Substitutions in a nanobody against a Ligilactobacillus ruminis helix-turn-helix protein

The chemical problem at this site was to cover aromatic and aliphatic side chains while accommodating the glutamates, hydroxyl groups and loop backbone lying among them. The target was a helix-turn-helix domain-containing protein from Ligilactobacillus ruminis, possibly just one domain of it. All structures and outcomes here are unverified predictions from a model, not measurements.

Target sequence: MLNLNELKAERIRRGYSVEGLAQKMGHRKDWIYRRESGQATLGAYEFIEICQAMGCTEEETFSLFARLSHNWDKKGEDNLIHQ

The binder was a 126-residue nanobody, numbered sequentially along the chain rather than by an antibody scheme.

Starting sequence: DVQLVESGGGLVQAGGSLRLSCAASGFIPNIRYSYWGRQAPGKGREWVSGINAAGNLTAYASSVKGRFTISRDNAKNTLYLQMNNLKPEDTALYYCVKVAIVRVPGTDRYEFGFYWGQGTQVTVSS

A model of the two together, with the target as the first chain:
């Protein structure tokens, strides 16, 4: 599975609270928390939209995804669709 | 099903070079990212290098930066890893991964889908 702690770390580094970022995106207050904690599935476009809301460039989004997937083989088996 | 097939591994002396290739057996729509990973005997998988869909953004693990170069040939739909100045610690099974955005059937949700190869062995002797 993706390393969701990297997503949390980047949000904190950029100065966003979970509630503030969720509300900036037009979602309920717990929306970010549930996705960072794994209580809700983080969809592909949701990841991209979170990055956009945090002001990430395309390069920063690519780099963040690489960090989320760095150790995906230990926790990533549930996300495999093929193979 | 689409399969990824790696090639170009082998036995090489420290300081040598190898070029790995990864080809897909069929079309994978909506590829977002492509990666090389490796796994040494008895160890977990290690992300090595990645490239985005456009091919203009690359990233490398610190242990290989400056020695390895990821690239692709869009016409051949082939991902490459040029490995220079190889060290014994680079010994591992190297596998490619392609990451697509895939629609969850019956919904309007999209998830990341991962396609894996079985890998190609790289062995670096001292």
């Amino acid at each position: 599975m993706l390393n969701l702690n990297e997503l949390k770390a980047e949000r904190i580094r950029r100065g966003y609270s979970v509630e503030g970022l969720a509300q900036k995106m037009g979602h309920r207050k717990d929306w970010i928390y549930r996705r960072e904690s794994g209580q809700a599935t983080l969809g592909a476009y949701e990841f991209i939209e979170i990055c956009q809301a945090m002001g990430c460039t395309e390069e920063e989004t690519f780099s963040l995804f690489a960090r989320l997937s760095h150790n995906w083989d230990k926790k990533g088996e549930d996300n495999l669709i093929h193979q | 099903d689409v399969q990824l097939v790696e090639s170009g591994g082998g036995l090489v002396q420290a300081g040598g070079s190898l070029r790995l290739s990864c080809a897909a057996s069929g079309f994978i729509p909506n590829i977002r990212y492509s990666y090389w990973g490796r796994q040494a005997p008895g160890k977990g998988r290690e992300w090595v290098s990645g490239i985005n869909a456009a091919g203009n953004l690359t990233a490398y693990a610190s242990s290989v930066k400056g020695r390895f170069t990821i690239s692709r040939d869009n016409a051949k739909n082939t991902l490459y890893l040029q490995m220079n100045n190889l060290k014994p610690e680079d010994t591992a099974l190297y596998y490619c991964v392609k990451v697509a955005i895939v629609r969850v059937p019956g919904t309007d949700r999209y998830e990341f889908g991962f396609y894996w190869g079985q890998g190609t062995q790289v062995t670096v002797s001292s």

At the outset, its CDR1 and CDR2 loops gathered around target Phe62, CDR3 reached target Leu2, Ala44, Tyr45, Phe47 and Phe65, and framework tryptophans met target Ala66, His70 and Trp72. Each trial made one binder substitution in the running best, initially this starting design.

Trial 1. The first substitution, p.Val102Ile, lengthened a CDR3 side chain that had no steady contact with the target. The predicted hold was neither tighter nor looser, so valine stayed. Ile102 reached target Ile81, while binder Trp116 lost target Gln83. Both lie in the target's C-terminal tail, where exchanging contacts apparently mattered little.

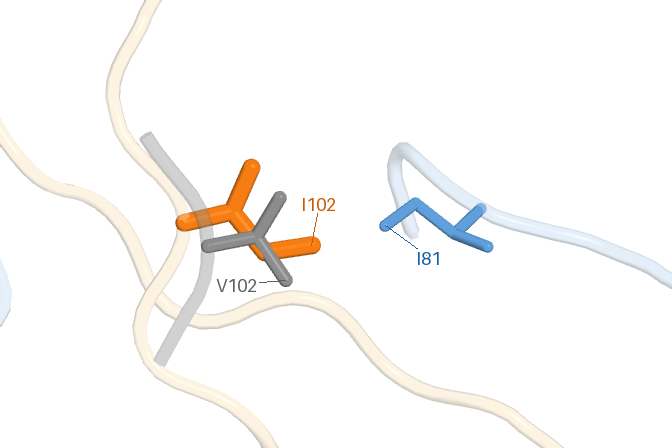
Close-up of p.Val102Ile and target Ile81, with the old side chain gray, the new one orange and target residues blue. The close-ups each come from a single predicted structure, whose polar contacts are dashed; a bond that most other predictions lack is treated as absent in the text.

Trial 2. Binder Ile101, in CDR3, rested against target Ala44 and Tyr45. After p.Ile101Leu, predicted affinity was lower, and the change was dropped. Leucine only grazed Ala44 and no longer lay against Tyr45. Since these isomers are similarly hydrophobic, shape was the likely cause: moving the branch away from the backbone alters the fit and allows more conformational freedom.

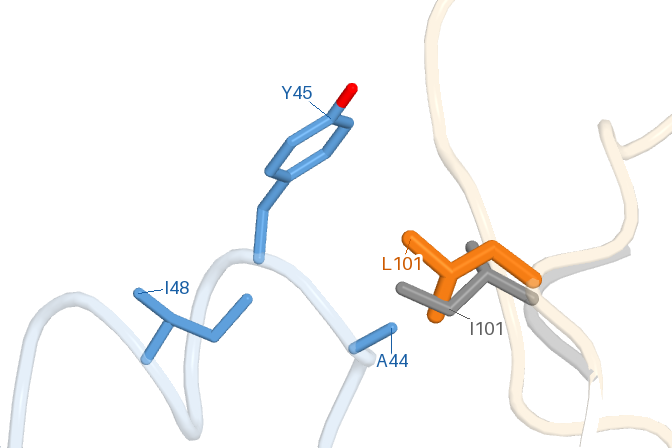
Position 101 with p.Ile101Leu, beside target Ala44, Tyr45 and Ile48.

Trial 3. The reverse swap, p.Leu57Ile, altered a CDR2 residue lying across target Glu58, Glu59 and Phe62. The modelled complex remained about as stable, and leucine was retained. Ile57 kept the glutamates but lost Phe62, as did binder Asn52, and binder Trp116 left target Trp72 and Gln83. Other binder residues still covered Phe62, which may explain the tolerance.

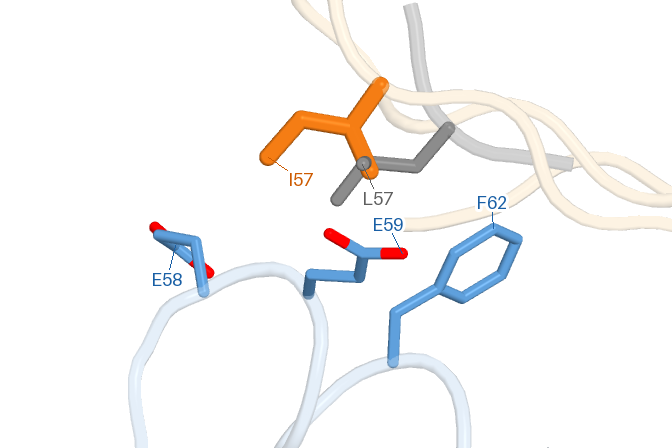
The p.Leu57Ile site with target Glu58, Glu59 and Phe62.

Trial 4. In CDR1, p.Arg32Leu replaced an arginine that just brushed target Ile48. Predicted engagement improved, and this became the running best. Leu32 had no steady target contact, and binder Trp116 lost target Gln83, so the contacts did not explain the gain. Removing an unpaired charge beside a hydrophobic residue might have helped.

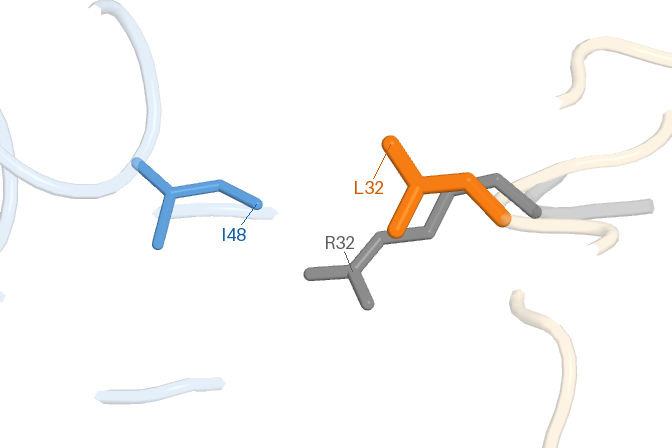
View of p.Arg32Leu near target Ile48.

Trial 5. Also in CDR1, p.Tyr35Gln replaced a ring that made only glancing contact with target Ser69. With the running best as the baseline, it raised predicted affinity and was carried forward alongside Leu32. Gln35 hydrogen-bonded to Ser69 and lay against target Trp72, while binder Tyr115 gained contact with target His82. The slimmer, flexible amide probably met the serine hydroxyl at a geometry the rigid ring could not reach.

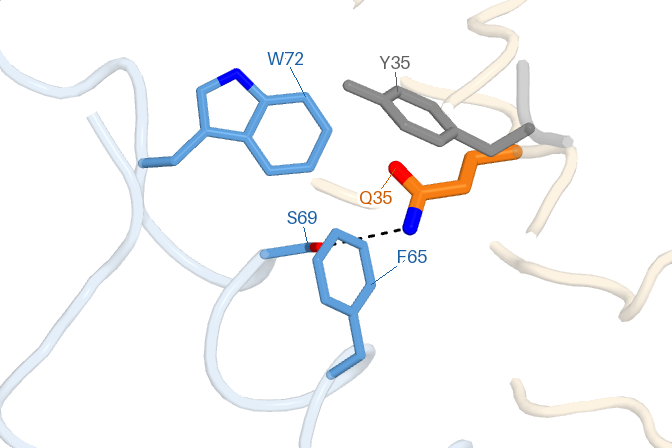
Close-up of p.Tyr35Gln with target Phe65, Ser69 and Trp72.

Trial 6. Next came p.Ile101Pro, at the CDR3 isoleucine touching target Ala44 and Tyr45. The computed hold was tighter, so proline joined Leu32 and Gln35 in the running best. Pro101 itself touched only Tyr45, but binder Arg109 gained a hydrogen bond to the backbone of target Thr41, and binder Phe112 reached target Leu42 and Gly43. Binder Tyr115 lost target His82. Proline restricts backbone rotation, so it plausibly set CDR3 in a shape that suited the target's Thr41–Gly43 loop.

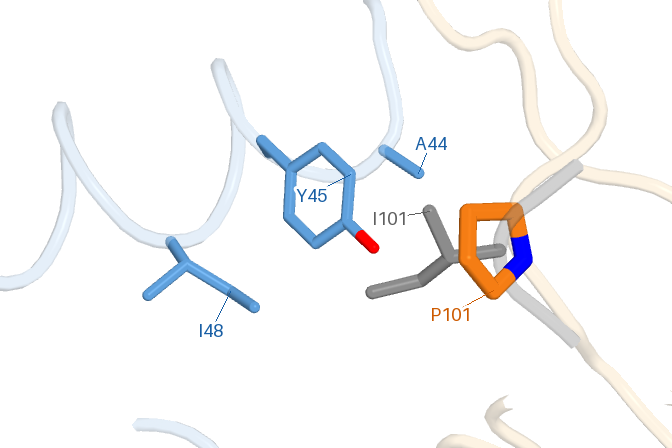
The p.Ile101Pro site facing target Ala44, Tyr45 and Ile48.

Trial 7. Binder Asn30, in CDR1, skimmed target Tyr45. After p.Asn30Asp, expected affinity was essentially the same, and asparagine stayed. Asp30 had no steady contact, binder Phe112 lost target Leu42, and binder Tyr115 lost target Gln83. The new charge probably remained in water at the interface rim, where it would cost little.

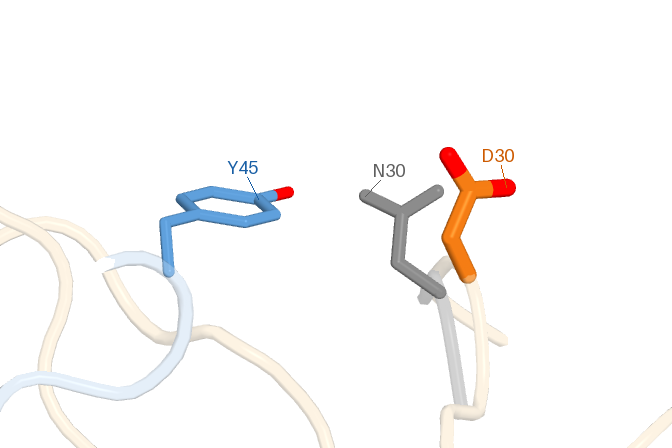
View of p.Asn30Asp near target Tyr45.

Trial 8. With p.Val102Pro, proline replaced the CDR3 valine that had no steady target contact. The modelled complex weakened greatly, and the substitution was discarded. Pro102 made no steady contact either, but binder Tyr110 lost its backbone hydrogen bond to target Ala44. Binder Glu111 and Tyr115 left target Thr41 and Gln83, respectively, although binder Leu32 gained target Ile48. Since isoleucine had been tolerated here, proline's constrained backbone and missing amide hydrogen probably distorted the loop.

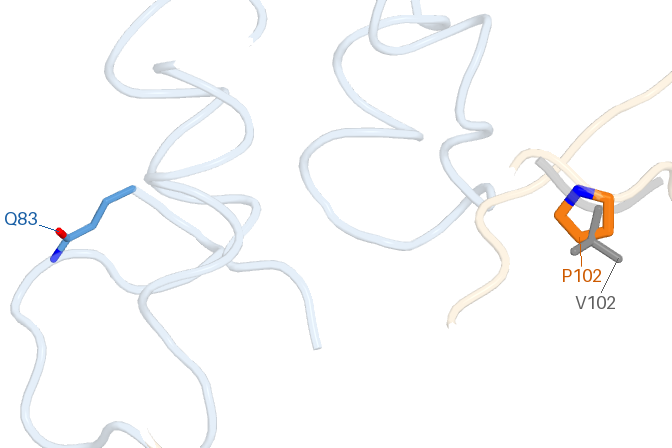
Close-up of p.Val102Pro with target Gln83.

Trial 9. The substitution p.Pro101Asp put a carboxylate where the binder's proline had leaned on target Tyr45. Predicted engagement was sharply reduced, so proline remained. Asp101 touched target Ala44 and hydrogen-bonded to its backbone, but the whole binder shifted. Binder Gln35 switched from the side chain of target Ser69 to its backbone, binder Tyr33 gained target Ala66 and Ser69, and binder Trp47 lost Ala66. Binder Arg109 also moved away from target Arg35. The new hydrogen bond probably could not repay freeing the loop and bringing a charge against a largely nonpolar patch.

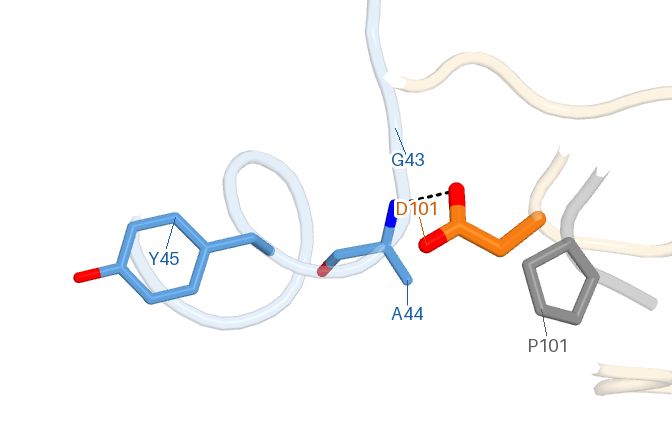
Position 101 with p.Pro101Asp, beside target Gly43, Ala44 and Tyr45.

Trial 10. Binder Phe112, in CDR3, nestled among target Leu2, Leu42, Gly43, Ala44, Phe47 and Phe65. Against the running best, p.Phe112Pro lowered predicted affinity drastically and was rejected. The model could not place the binder reliably, so no new contacts could be read. Losing the aromatic ring, bending the backbone, or both could have been responsible.

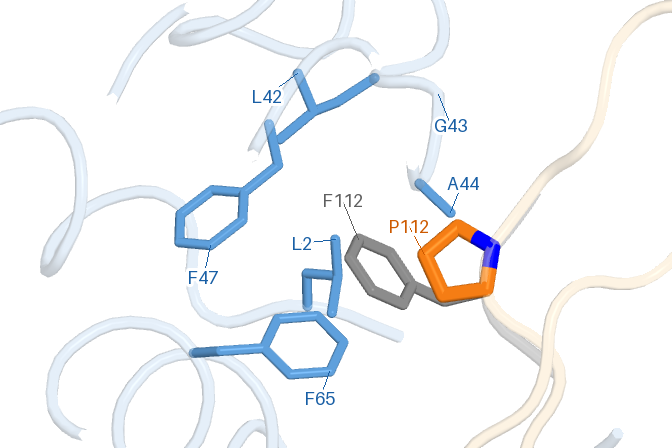
The p.Phe112Pro site with target Leu2, Leu42, Gly43, Ala44, Phe47 and Phe65.

Trial 11. In CDR2, p.Ala59Gly removed a methyl group that sat against target Phe62. The predicted hold was looser, and alanine was kept. Gly59 hardly reached Phe62, while binder Phe114 lost target Phe65 and binder Tyr115 lost target Gln83. The methyl likely filled a small space beside the ring, and glycine's flexibility may have added to the cost.

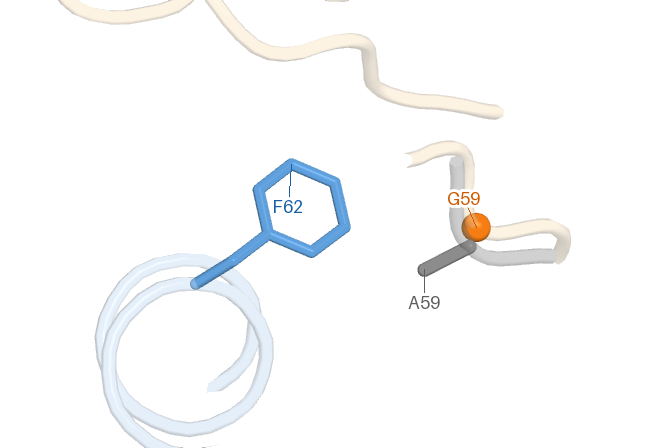
View of p.Ala59Gly opposite target Phe62.

Trial 12. Binder Arg109, in CDR3, formed a salt bridge with target Glu46 and a hydrogen bond to the backbone of target Thr41, while lying near the like-charged target Arg35. After p.Arg109Ile, computed affinity was lower, so arginine stayed. Ile109 had no steady contact, and binder Tyr95 and Tyr115 lost target Trp72 and Gln83, respectively. Arginine's polar interactions apparently outweighed any repulsion, and a short hydrocarbon could replace neither.

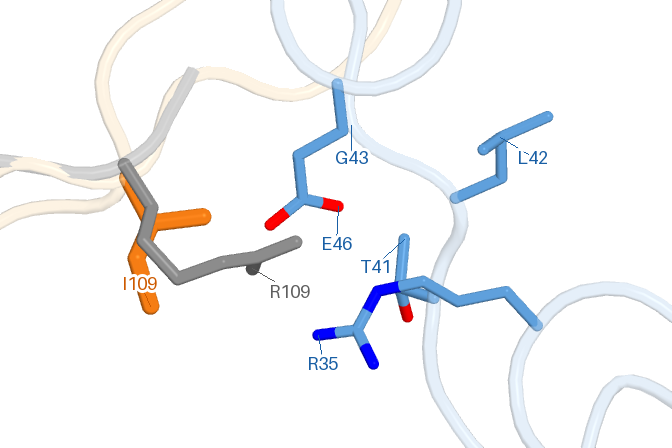
Close-up of p.Arg109Ile with target Arg35, Thr41, Leu42, Gly43 and Glu46.

Trial 13. With p.Ala59Trp, an indole replaced the binder's methyl beside target Phe62. The modelled complex weakened severely, and the change was not kept. Trp59 reached target Phe62, Ser63 and Ala66, but its neighbours were disturbed: binder Tyr33 traded Phe62 for Ala66, binder Trp47 lost Ala66, and binder Leu57 lost target Glu58. Together with the glycine result, this suggested a space about the size of a methyl group.

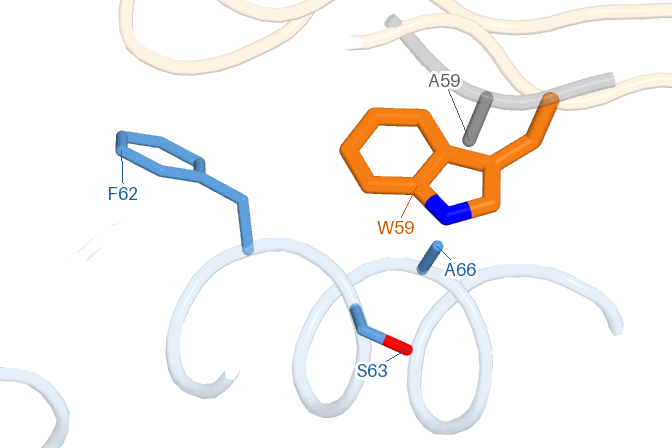
The p.Ala59Trp site with target Phe62, Ser63 and Ala66.

Trial 14. At the end of CDR3, p.Tyr115Lys replaced a ring touching Gln83, the target's last residue. Predicted engagement was comparable to that of the running best, which kept its tyrosine. Lys115 had no steady target contact. The Gln83 contact had also vanished in the neutral trial 7, so it probably contributed little.

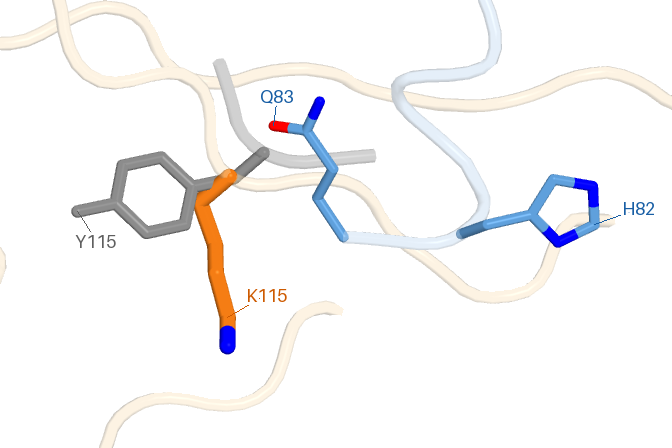
View of p.Tyr115Lys near target His82 and Gln83.

Trial 15. The substitution p.Pro101Met exchanged the binder's proline against target Tyr45 for a long, flexible side chain. It lowered predicted affinity from the running best's baseline and was set aside. Met101 touched both target Ala44 and Tyr45, yet binder Phe112 lost target Leu42 and binder Tyr115 lost target Gln83. Backbone restraint seemed more valuable than added contact, which would fit proline outperforming methionine, aspartate and isoleucine, and β-branched isoleucine outperforming leucine.

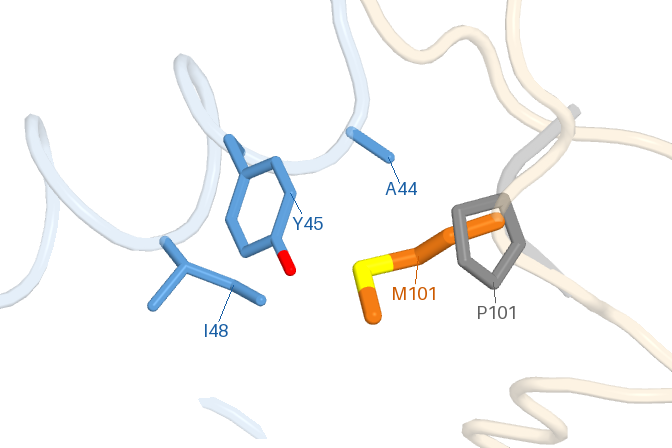
Position 101 with p.Pro101Met, beside target Ala44, Tyr45 and Ile48.

Trial 16. In CDR3, p.Tyr110His altered a residue that lay against target Tyr45 and shared a backbone-to-backbone hydrogen bond with target Ala44. The expected hold was much as before, and tyrosine stayed. His110 preserved both interactions, though binder Tyr115 lost target Gln83. A main-chain bond needs no particular side chain, and the smaller ring apparently covered Tyr45 adequately.

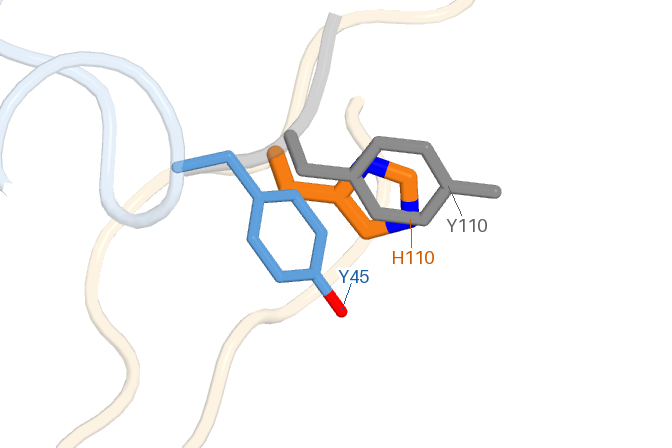
Close-up of p.Tyr110His with target Tyr45.

Trial 17. With p.Phe112Leu, an aliphatic side chain replaced the binder's ring among target Leu2, Leu42, Gly43, Ala44, Phe47 and Phe65. Afterwards, predicted affinity was far lower, and phenylalanine was retained. Leu112 kept Leu2, Ala44 and Phe65 but missed the rest. Binder Trp47, Phe114 and Tyr115 lost target Ala66, Phe65 and Gln83, respectively, while binder Leu32 gained Phe65 and binder Tyr33 gained Ala66. As leucine and proline both fared poorly, the pocket probably needed a large, flat ring, and hydrophobicity alone was insufficient.

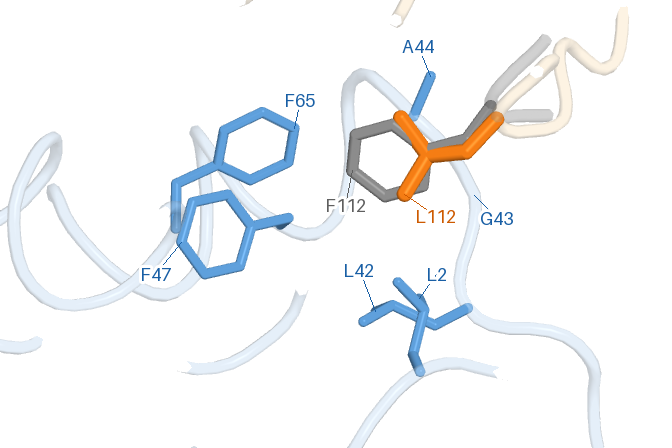
The p.Phe112Leu site with target Leu2, Leu42, Gly43, Ala44, Phe47 and Phe65.

The best design overall emerged from trial 6 and carried p.Arg32Leu/p.Tyr35Gln/p.Ile101Pro. Its predicted binding was far better than that of the starting design, and its interface was modelled with confidence.

Final sequence: DVQLVESGGGLVQAGGSLRLSCAASGFIPNILYSQWGRQAPGKGREWVSGINAAGNLTAYASSVKGRFTISRDNAKNTLYLQMNNLKPEDTALYYCVKVAPVRVPGTDRYEFGFYWGQGTQVTVSS

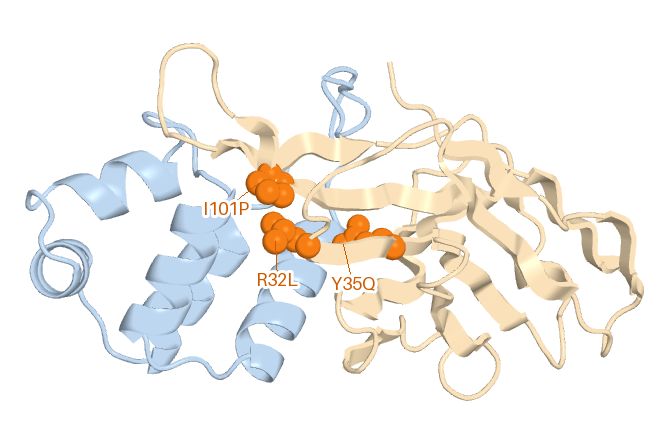
The whole final complex, with the target pale blue, the binder pale orange and side chains that differ from the start as orange spheres.

For this target, the predictions favored a hydrophobic centre bordered by well-placed polar groups. Binder Phe112 supplied the ring for the pocket around target Leu2, Phe47 and Phe65, and alanine at binder position 59 fitted beside target Phe62. Binder Tyr33, Trp47, Val99 and Phe114 provided further nonpolar cover, although they were never varied. At the edges, the model preferred glutamine at binder position 35 for target Ser69 and Trp72, arginine at 109 for target Glu46 and Thr41, and leucine over arginine at 32. It also favored proline at binder position 101 and an intact backbone bond between binder 110 and target Ala44.

Binder positions 30, 57, 110 and 115 accepted the alternatives tried, as 102 accepted isoleucine, and contacts with the target's last few residues appeared dispensable. The predictions argued against a smaller, nonaromatic residue at binder position 112, glycine or a bulky ring at 59, a charged or flexible residue at 101, a hydrocarbon at 109, and proline at 102.